# Mutating a minibinder against a MarR family regulator

This site asks a binder to satisfy two kinds of chemistry at once. One helix of the target mixes nonpolar surface with arginines and other polar side chains, while a neighbouring alanine-rich stretch offers little beyond methyl groups and backbone. The target is a DNA-binding MarR family transcriptional regulator from Actinomycetes, possibly a single domain of it, and the binder has 87 residues.

Target sequence: MTTRAKAEERSVTGLDDRGGSPLRARTAYRLIKVGELMMRIAETALAPLGIRPRHFNVLATLAADATLSQQEVSRTLGIDPNVMVGLIDDLEKLGLARRERNPEDRRRHVIVLTDAGQDLLREGYRRVAKAEAQIFAPLSEAERATLDSATETLLGGYEGQPLC

Starting binder: ESIFEKFLKKLKNAKDADSLFDIFFDVLREARKRGIPSDSAPKYLRKFFNLWDRYEEAEERGDEEEMEKIIKEMKKLIEELIKEFLQ

Modelled complex:
Amino acid sequence: MTTRAKAEERSVTGLDDRGGSPLRARTAYRLIKVGELMMRIAETALAPLGIRPRHFNVLATLAADATLSQQEVSRTLGIDPNVMVGLIDDLEKLGLARRERNPEDRRRHVIVLTDAGQDLLREGYRRVAKAEAQIFAPLSEAERATLDSATETLLGGYEGQPLC
Amino acid sequence: ESIFEKFLKKLKNAKDADSLFDIFFDVLREARKRGIPSDSAPKYLRKFFNLWDRYEEAEERGDEEEMEKIIKEMKKLIEELIKEFLQ
């Protein structure tokens, strides 16, 4: 890789002015930036509840499926198993989830959402929905519907699996 | 009384979006506990969160008529979920 690759790296450093960056001409770049904005908004919305977006995503996963092991939650969310140990430890300390042995298979543990975890998930979805609505406000109803269907198509086509 | 009948009774008695949120996820968890594949669950999740978001917007502006309409829509969706997964 040559001088051209180096020049492109320097272009990415933000030498262009605000709003005039050539990277903004690319749909993929704009998707990345919107995703980063969404993560930042989720962090802010969830902070008063004492959790971060990864904790929330674990709770949401458990809310839909009470049969999952820690390893299965890790695979579902694409999170390193060692990181998942810490996330579940945090959730247990907060009383939002707990580890249980599977009575049908004593070697298998499942992660169970508590009643407090369900309550926090409900409030978290309310806060996140309100924050997301502000991001989406510039879009027409038709644009929001197209965005919803387009993102589902992209994610489904990439993995070949429906998303939870 | 069967689990199917228990959920339909809970649904009939539910009066607010918070109760319906809880019932929706209780049904999903029950289906998974019984080993029932949930290939349709993504469809139900998308529809439920569309209603949930619309409810939050209606509540923000004090539109009680729209809130009641959405509650009825949520109940209908959850009834379909119960019948598909637990009947």
């Amino acid at each position: 890789m040559t001088t051209r690759a180096k020049a492109e790296e320097r272009s990415v450093t933000g030498l262009d002015d605000r709003g005039g960056s050539p990277l903004r001409a690319r749909t993929a770049y704009r998707l990345i930036k919107v995703g980063e904005l969404m993560m930042r908004i989720a962090e802010t919305a969830l902070a008063p509840l004492g959790i971060r977006p990864r904790h929330f995503n674990v709770l949401a996963t458990l809310a839909a499926d009470a049969t999952l092991s820690q390893q299965e939650v890790s695979r579902t969310l694409g999170i390193d198993p060692n990181v998942m140990v810490g996330l579940i430890d945090d959730l247990e300390k907060l009383g939002l989830a707990r580890r249980e042995r599977n009575p049908e298979d004593r070697r298998r543990h499942v992660i169970v959402l508590t009643d407090a975890g369900q309550d926090l998930l409900r409030e978290g979805y309310r806060r996140v929905a309100k924050a997301e609505a502000q991001i989406f406000a510039p879009l027409s109803e038709a644009e929001r519907a197209t965005l919803d269907s387009a993102t589902e198509t992209l994610l489904g086509g990439y993995e070949g699996q429906p998303l939870c | 009384e069967s689990i199917f009948e228990k959920f339909l009774k809970k649904l009939k008695n539910a009066k607010d979006a918070d109760s319906l949120f809880d019932i929706f996820f209780d049904v999903l968890r029950e289906a998974r506990k019984r080993g029932i594949p949930s290939d349709s669950a993504p469809k139900y999740l998308r529809k439920f969160f569309n209603l949930w978001d619309r409810y939050e917007e209606a509540e923000e502006r004090g539109d009680e008529e729209e809130m009641e309409k959405i509650i009825k829509e949520m109940k209908k969706l959850i009834e379909e979920l119960i019948k598909e997964f637990l009947q």

All structures and outcomes here were predicted computationally, and none was tested by experiment. At the start, the binder's second helix lay across target residues A63–A66 and Q118–R126, and its third helix met R122, Y125, R126 and residues out to E152. Each step was made on, and compared with, the best design so far, called the parent.

## The target's R122–R126 face

Step 1 combined W52→F and E56→D, and predicted affinity rose. In the binder's third helix, W52 had packed only on target R122, whereas F52 also lay against Y125 and R126. The shorter D56 kept the salt bridge to target R126. Binder D53 gained packing and a hydrogen bond with target Y125, although binder R46 lost its bridge to D148. Smaller side chains may have let the helix settle more closely, but neither mutation was tested alone. Both were carried forward.

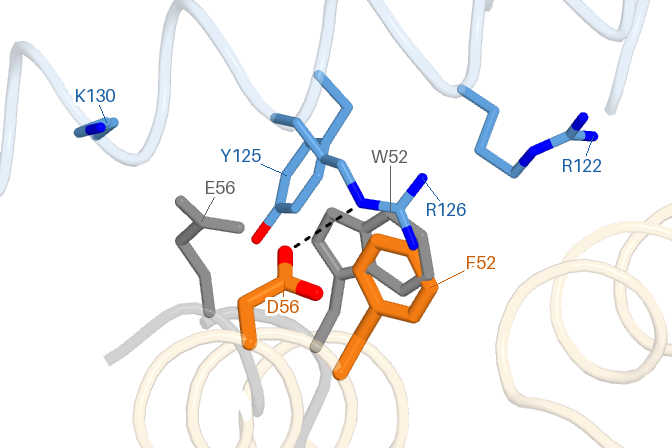
W52→F and E56→D beside target R122, Y125, R126 and K130, with old side chains gray, new ones orange and target residues blue. Throughout, dashed lines are the polar contacts of just the one model drawn; the discussion ignores those that don't recur across predictions.

Step 2, F21→L with F52→Y, was predicted to be severely damaging. Binder F21, in the second helix, had packed on target L121 and R122, and F52 on the R122–R126 face. The variant could not be placed reliably, so the loss of one ring could not be distinguished from the addition of a hydroxyl to the other.

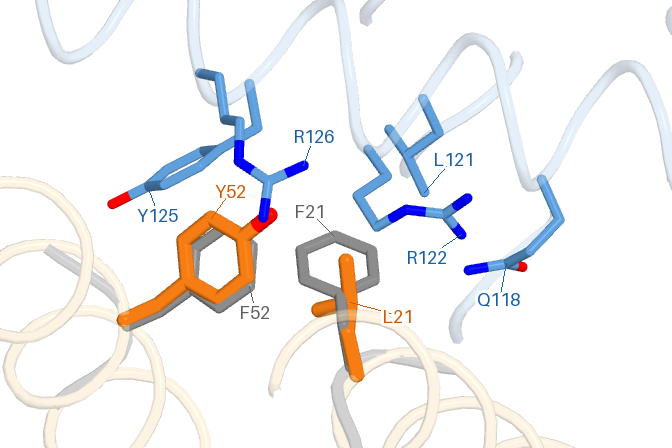
F21→L and F52→Y, overlaid on the parent's pose, with target Q118, L121, R122, Y125 and R126.

## Target A64, Q118 and the interface margin

With L28→A in step 3, predicted affinity fell. The second-helix leucine had packed on target A64, which alanine only grazed, and binder R29 lost its hydrogen bond to target Q118. Because A64 is so small, the binder probably has to supply the reach.

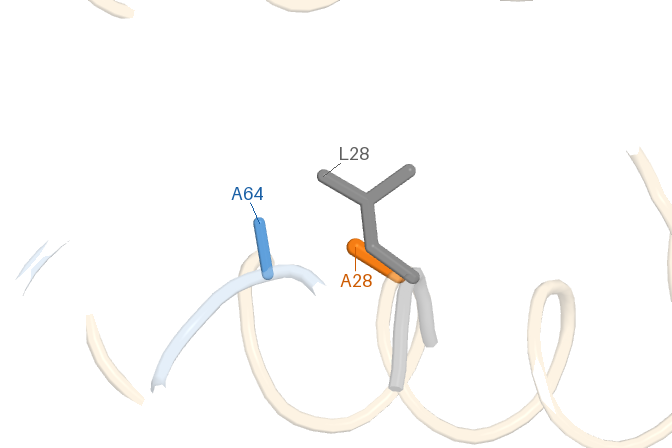
L28→A beside target A64.

Step 4 paired D22→E with D56→N, and predicted affinity fell steeply. Binder D22 had hydrogen-bonded to target Q118 and formed a salt bridge with R122; the longer glutamate merely brushed Q118. Neutral N56 still packed on target R126 but could not form a salt bridge. Binder F25 also left target A64, and D53 left Y125. Losing charge pairs on both helices plausibly contributed.

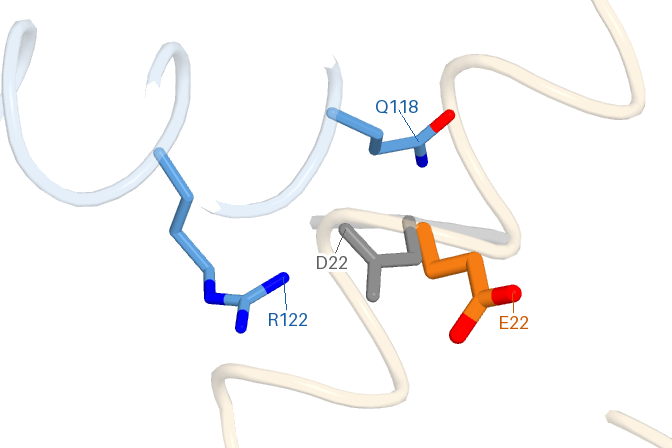
D22→E near target Q118 and R122.

E59→A, in step 5, was predicted to be advantageous and was carried forward. Neither side chain at this third-helix position touched the target consistently, so contacts did not explain the gain. Alanine's preference for helices is one possible reason.

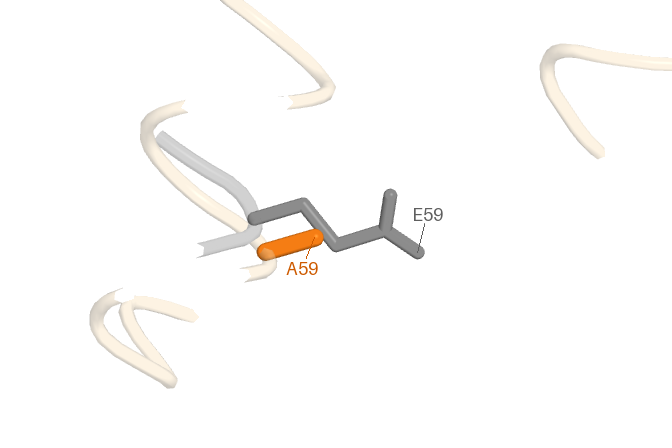
E59→A, with no target residue near enough to be drawn.

## The binder's second helix

Step 6 introduced D22→A and F25→Y, which together were predicted to be highly damaging. Alanine could not reproduce D22's polar bonds to target Q118 and R122, and tyrosine added a hydroxyl to a ring that had packed on target A63 and A64. No dependable arrangement emerged to show which mattered more.

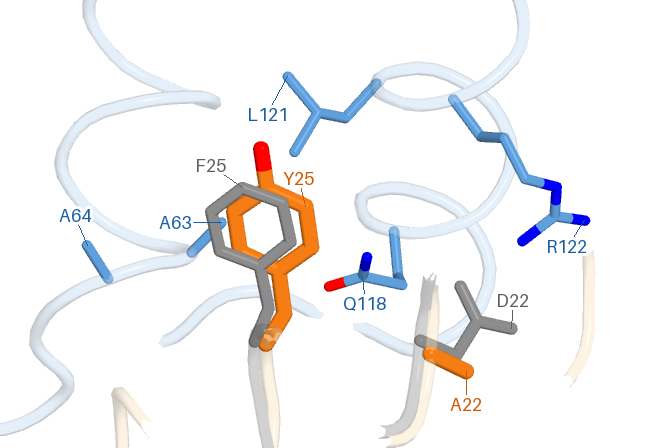
F25→Y and D22→A, superposed on the parent's pose, with target A63, A64, Q118, L121 and R122.

Predicted affinity fell sharply with F25→I and K33→V in step 7. Isoleucine packed on target A63 and Q118 instead of A63 and A64, while valine, like the lysine before it, hardly reached A66 and T67. Binder L28 lost target A64, R29 lost its bond to the A63 backbone, and D22's hydrogen bond to Q118 gave way to one involving backbone. These changes suggest a shifted helix, perhaps because both new residues are β-branched.

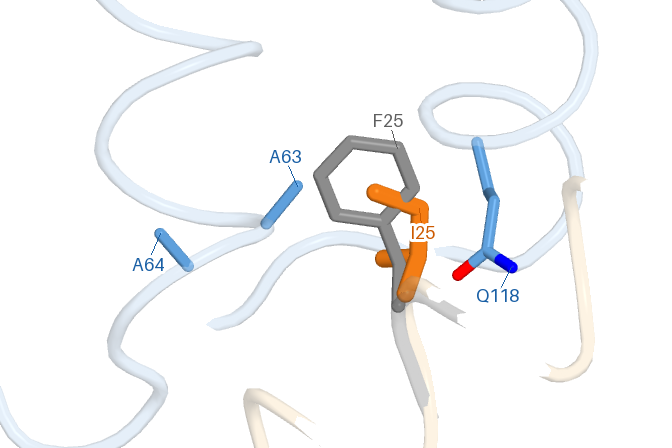
F25→I with target A63, A64 and Q118.

In step 8, R29→Q with R46→H was predicted to be very damaging. Binder R29 had stretched along target A63–A66, hydrogen-bonding to the A63 backbone and to Q118, while R46, in the third helix, had formed a salt bridge with target E152. Both replacements are shorter and largely uncharged, and the variant's position on the target was uncertain.

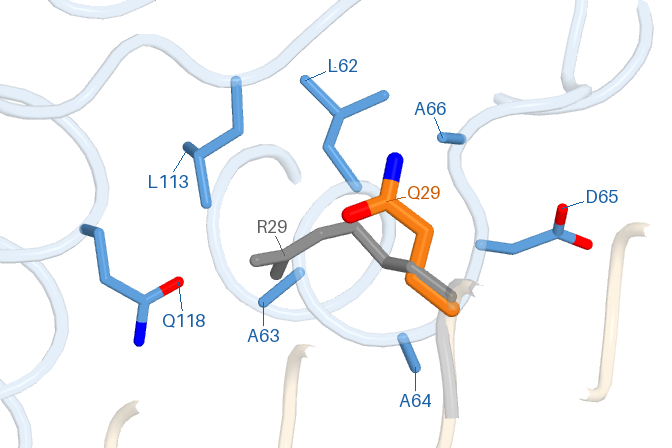
R29→Q, overlaid on the parent's pose, with target L62–A66, L113 and Q118.

Step 9 repeated L28→A on the parent now carrying A59, and predicted affinity again fell. Packing on target A64 dwindled as before, this time without other losses, supporting a direct role for the leucine.

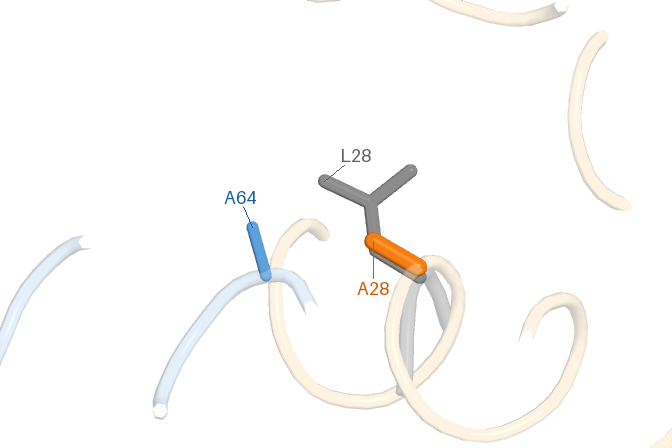
L28→A and target A64 in the A59 background.

For F21→S in step 10, the fall in predicted affinity was large. The phenylalanine had packed on target L121, R122 and Y125, and the serine variant had no well-defined binding mode. A small polar side chain probably cannot cover this patch of leucine, aromatic ring and arginine stem.

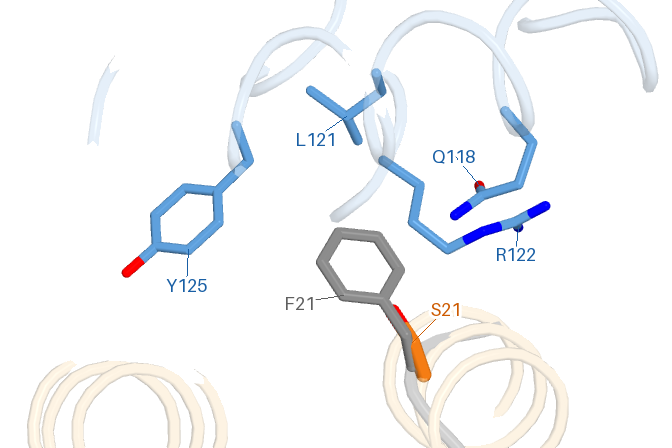
F21→S, superposed on the parent's pose, with target Q118, L121, R122 and Y125.

## Target Y125, E152 and the A63–T67 stretch

Step 11, R46→A with D53→N, was predicted to be damaging. Alanine gave up the salt bridge to target E152. Asparagine lost D53's hydrogen bond and packing with target Y125 and only skimmed A129, and binder F52 also lost Y125. A carboxylate may accept the tyrosine's hydrogen bond better than an amide, though the missing bridge could equally explain the result.

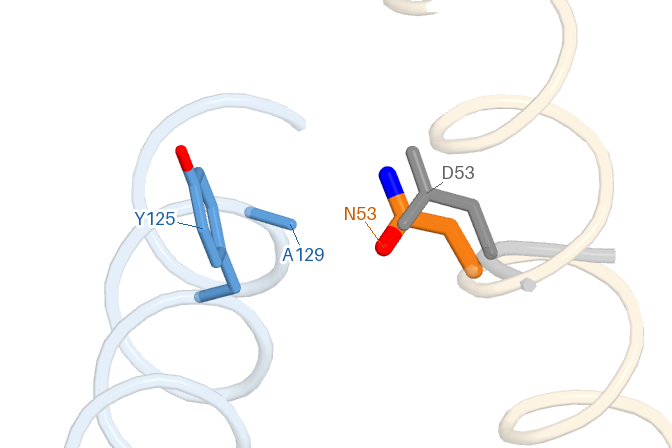
D53→N near target Y125 and A129.

When step 12 combined R29→Q and K33→R, predicted affinity dropped greatly. No reliable complex was obtained. Binder K33 had made only marginal contact with target A66 and T67, and an arginine there evidently did not compensate for the one removed from A63–A66. Sharing R29→Q with step 8 made that mutation the likelier cause, without isolating it.

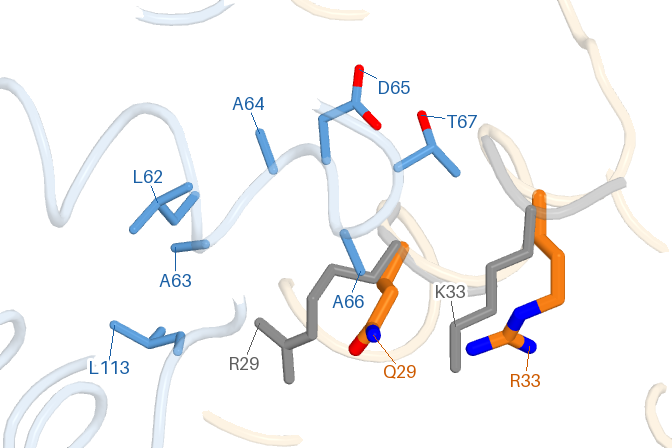
R29→Q and K33→R, overlaid on the parent's pose, with target L62–T67 and L113.

R32→L with F49→Y, step 13, was predicted to be strongly damaging. In the second helix, leucine could not replace R32's salt bridge to target D65; in the third, tyrosine added polarity where F49 had packed on target Y125. The modelled placement was too uncertain to separate these effects.

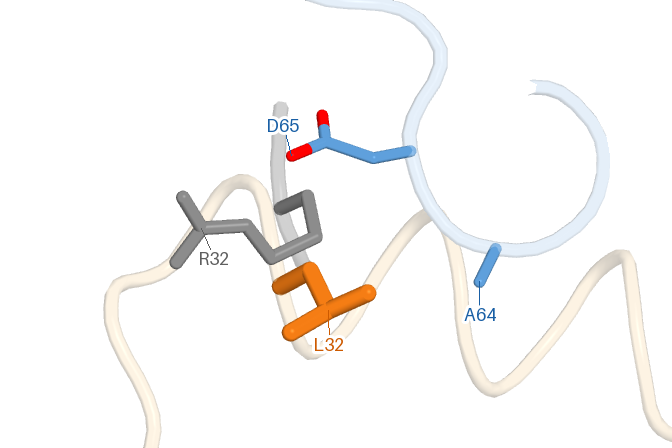
R32→L, superposed on the parent's pose, with target A64 and D65.

Step 14 made F52→M alone, and predicted affinity fell markedly. Methionine retained target Y125 but lost the ring's packing on R122 and R126. Binder L28 also stopped packing on target A64, and D53 on Y125. A flat, rigid ring seemed to span this face better than a flexible chain.

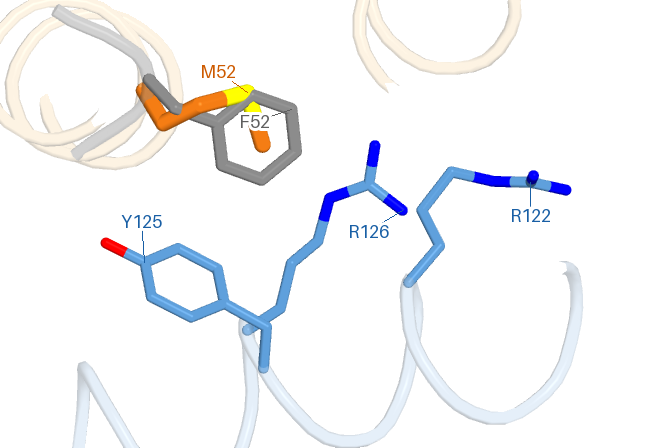
F52→M against target R122, Y125 and R126.

R29→W in step 15 was predicted to be severely damaging. The variant had no convincing position on the target. Tryptophan offers ample surface, but probably could not match the slender reach and multiple hydrogen-bond donors with which arginine had engaged the target's A63 backbone and Q118.

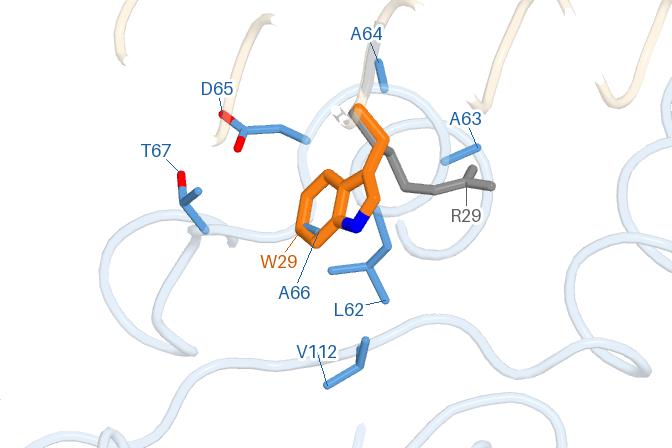
R29→W, overlaid on the parent's pose, with target L62–T67 and V112.

## Target Q118–R122 and Y125

Step 16 joined D22→N to F49→L, and predicted affinity rose. Binder D22 had paired with target R122 but sat close to the like-charged D119. Asparagine exchanged the salt bridge for a hydrogen bond to R122, kept the bond to Q118, and added packing and a backbone hydrogen bond there. Leucine preserved the packing on target Y125, though binder F25 lost A64. Relieving repulsion while keeping aspartate's length and polarity may have helped, but L49's share was not separated. Both mutations were kept.

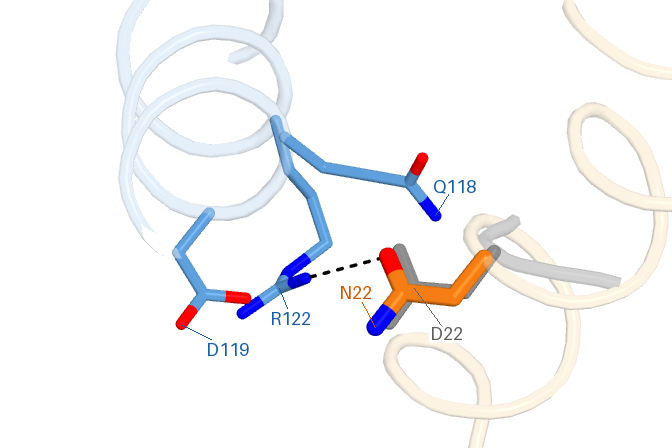
D22→N among target Q118, D119 and R122.

## The binder in complex

The best design came from step 16 and carried D22→N, F49→L, W52→F, E56→D and E59→A. Its predicted affinity was far above that of the starting binder, and its interface was modelled with confidence.

Final binder: ESIFEKFLKKLKNAKDADSLFNIFFDVLREARKRGIPSDSAPKYLRKFLNLFDRYDEAAERGDEEEMEKIIKEMKKLIEELIKEFLQ

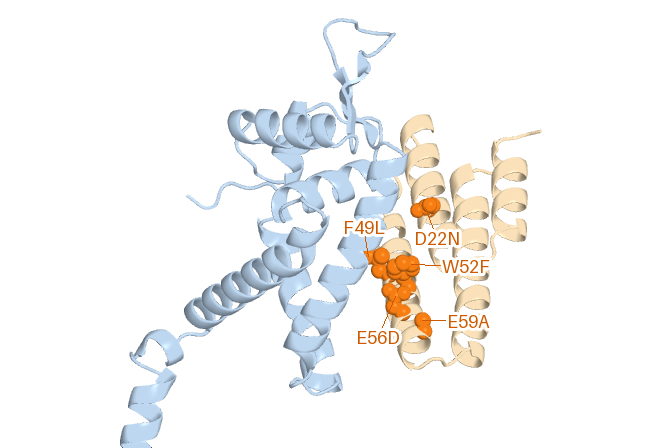
The final complex, with the target pale blue, the binder pale orange and side chains that differ from the start shown as orange spheres.

## What the target asks of a binder

Single mutations gave the clearest guidance. The predictions favor phenylalanine at binder position 21 against target L121 and R122, and at 52 across R122, Y125 and R126. They also favor leucine at 28 to reach target A64, arginine at 29 for the A63 backbone and Q118, and alanine over glutamate at the non-contacting position 59.

Paired mutations suggest, less firmly, a short neutral amide at binder position 22, phenylalanine at 25 on target A63, leucine at 49 on Y125, and aspartate at 53 to hydrogen-bond with Y125. Complementary charges surrounded this core in the final model: binder D18 with target R122 and R126, D56 with R126, E60 with K130, R32 with D65, and R46 with E152.

The predictions disfavor small side chains at binder positions 21 and 28, methionine at 52, and tryptophan or probably glutamine at 29. Tyrosine at 25, 49 or 52, β-branched residues at 25 and 33, and loss of charge at 32, 46, 53 or 56 also warrant caution, although each was tested only alongside another mutation.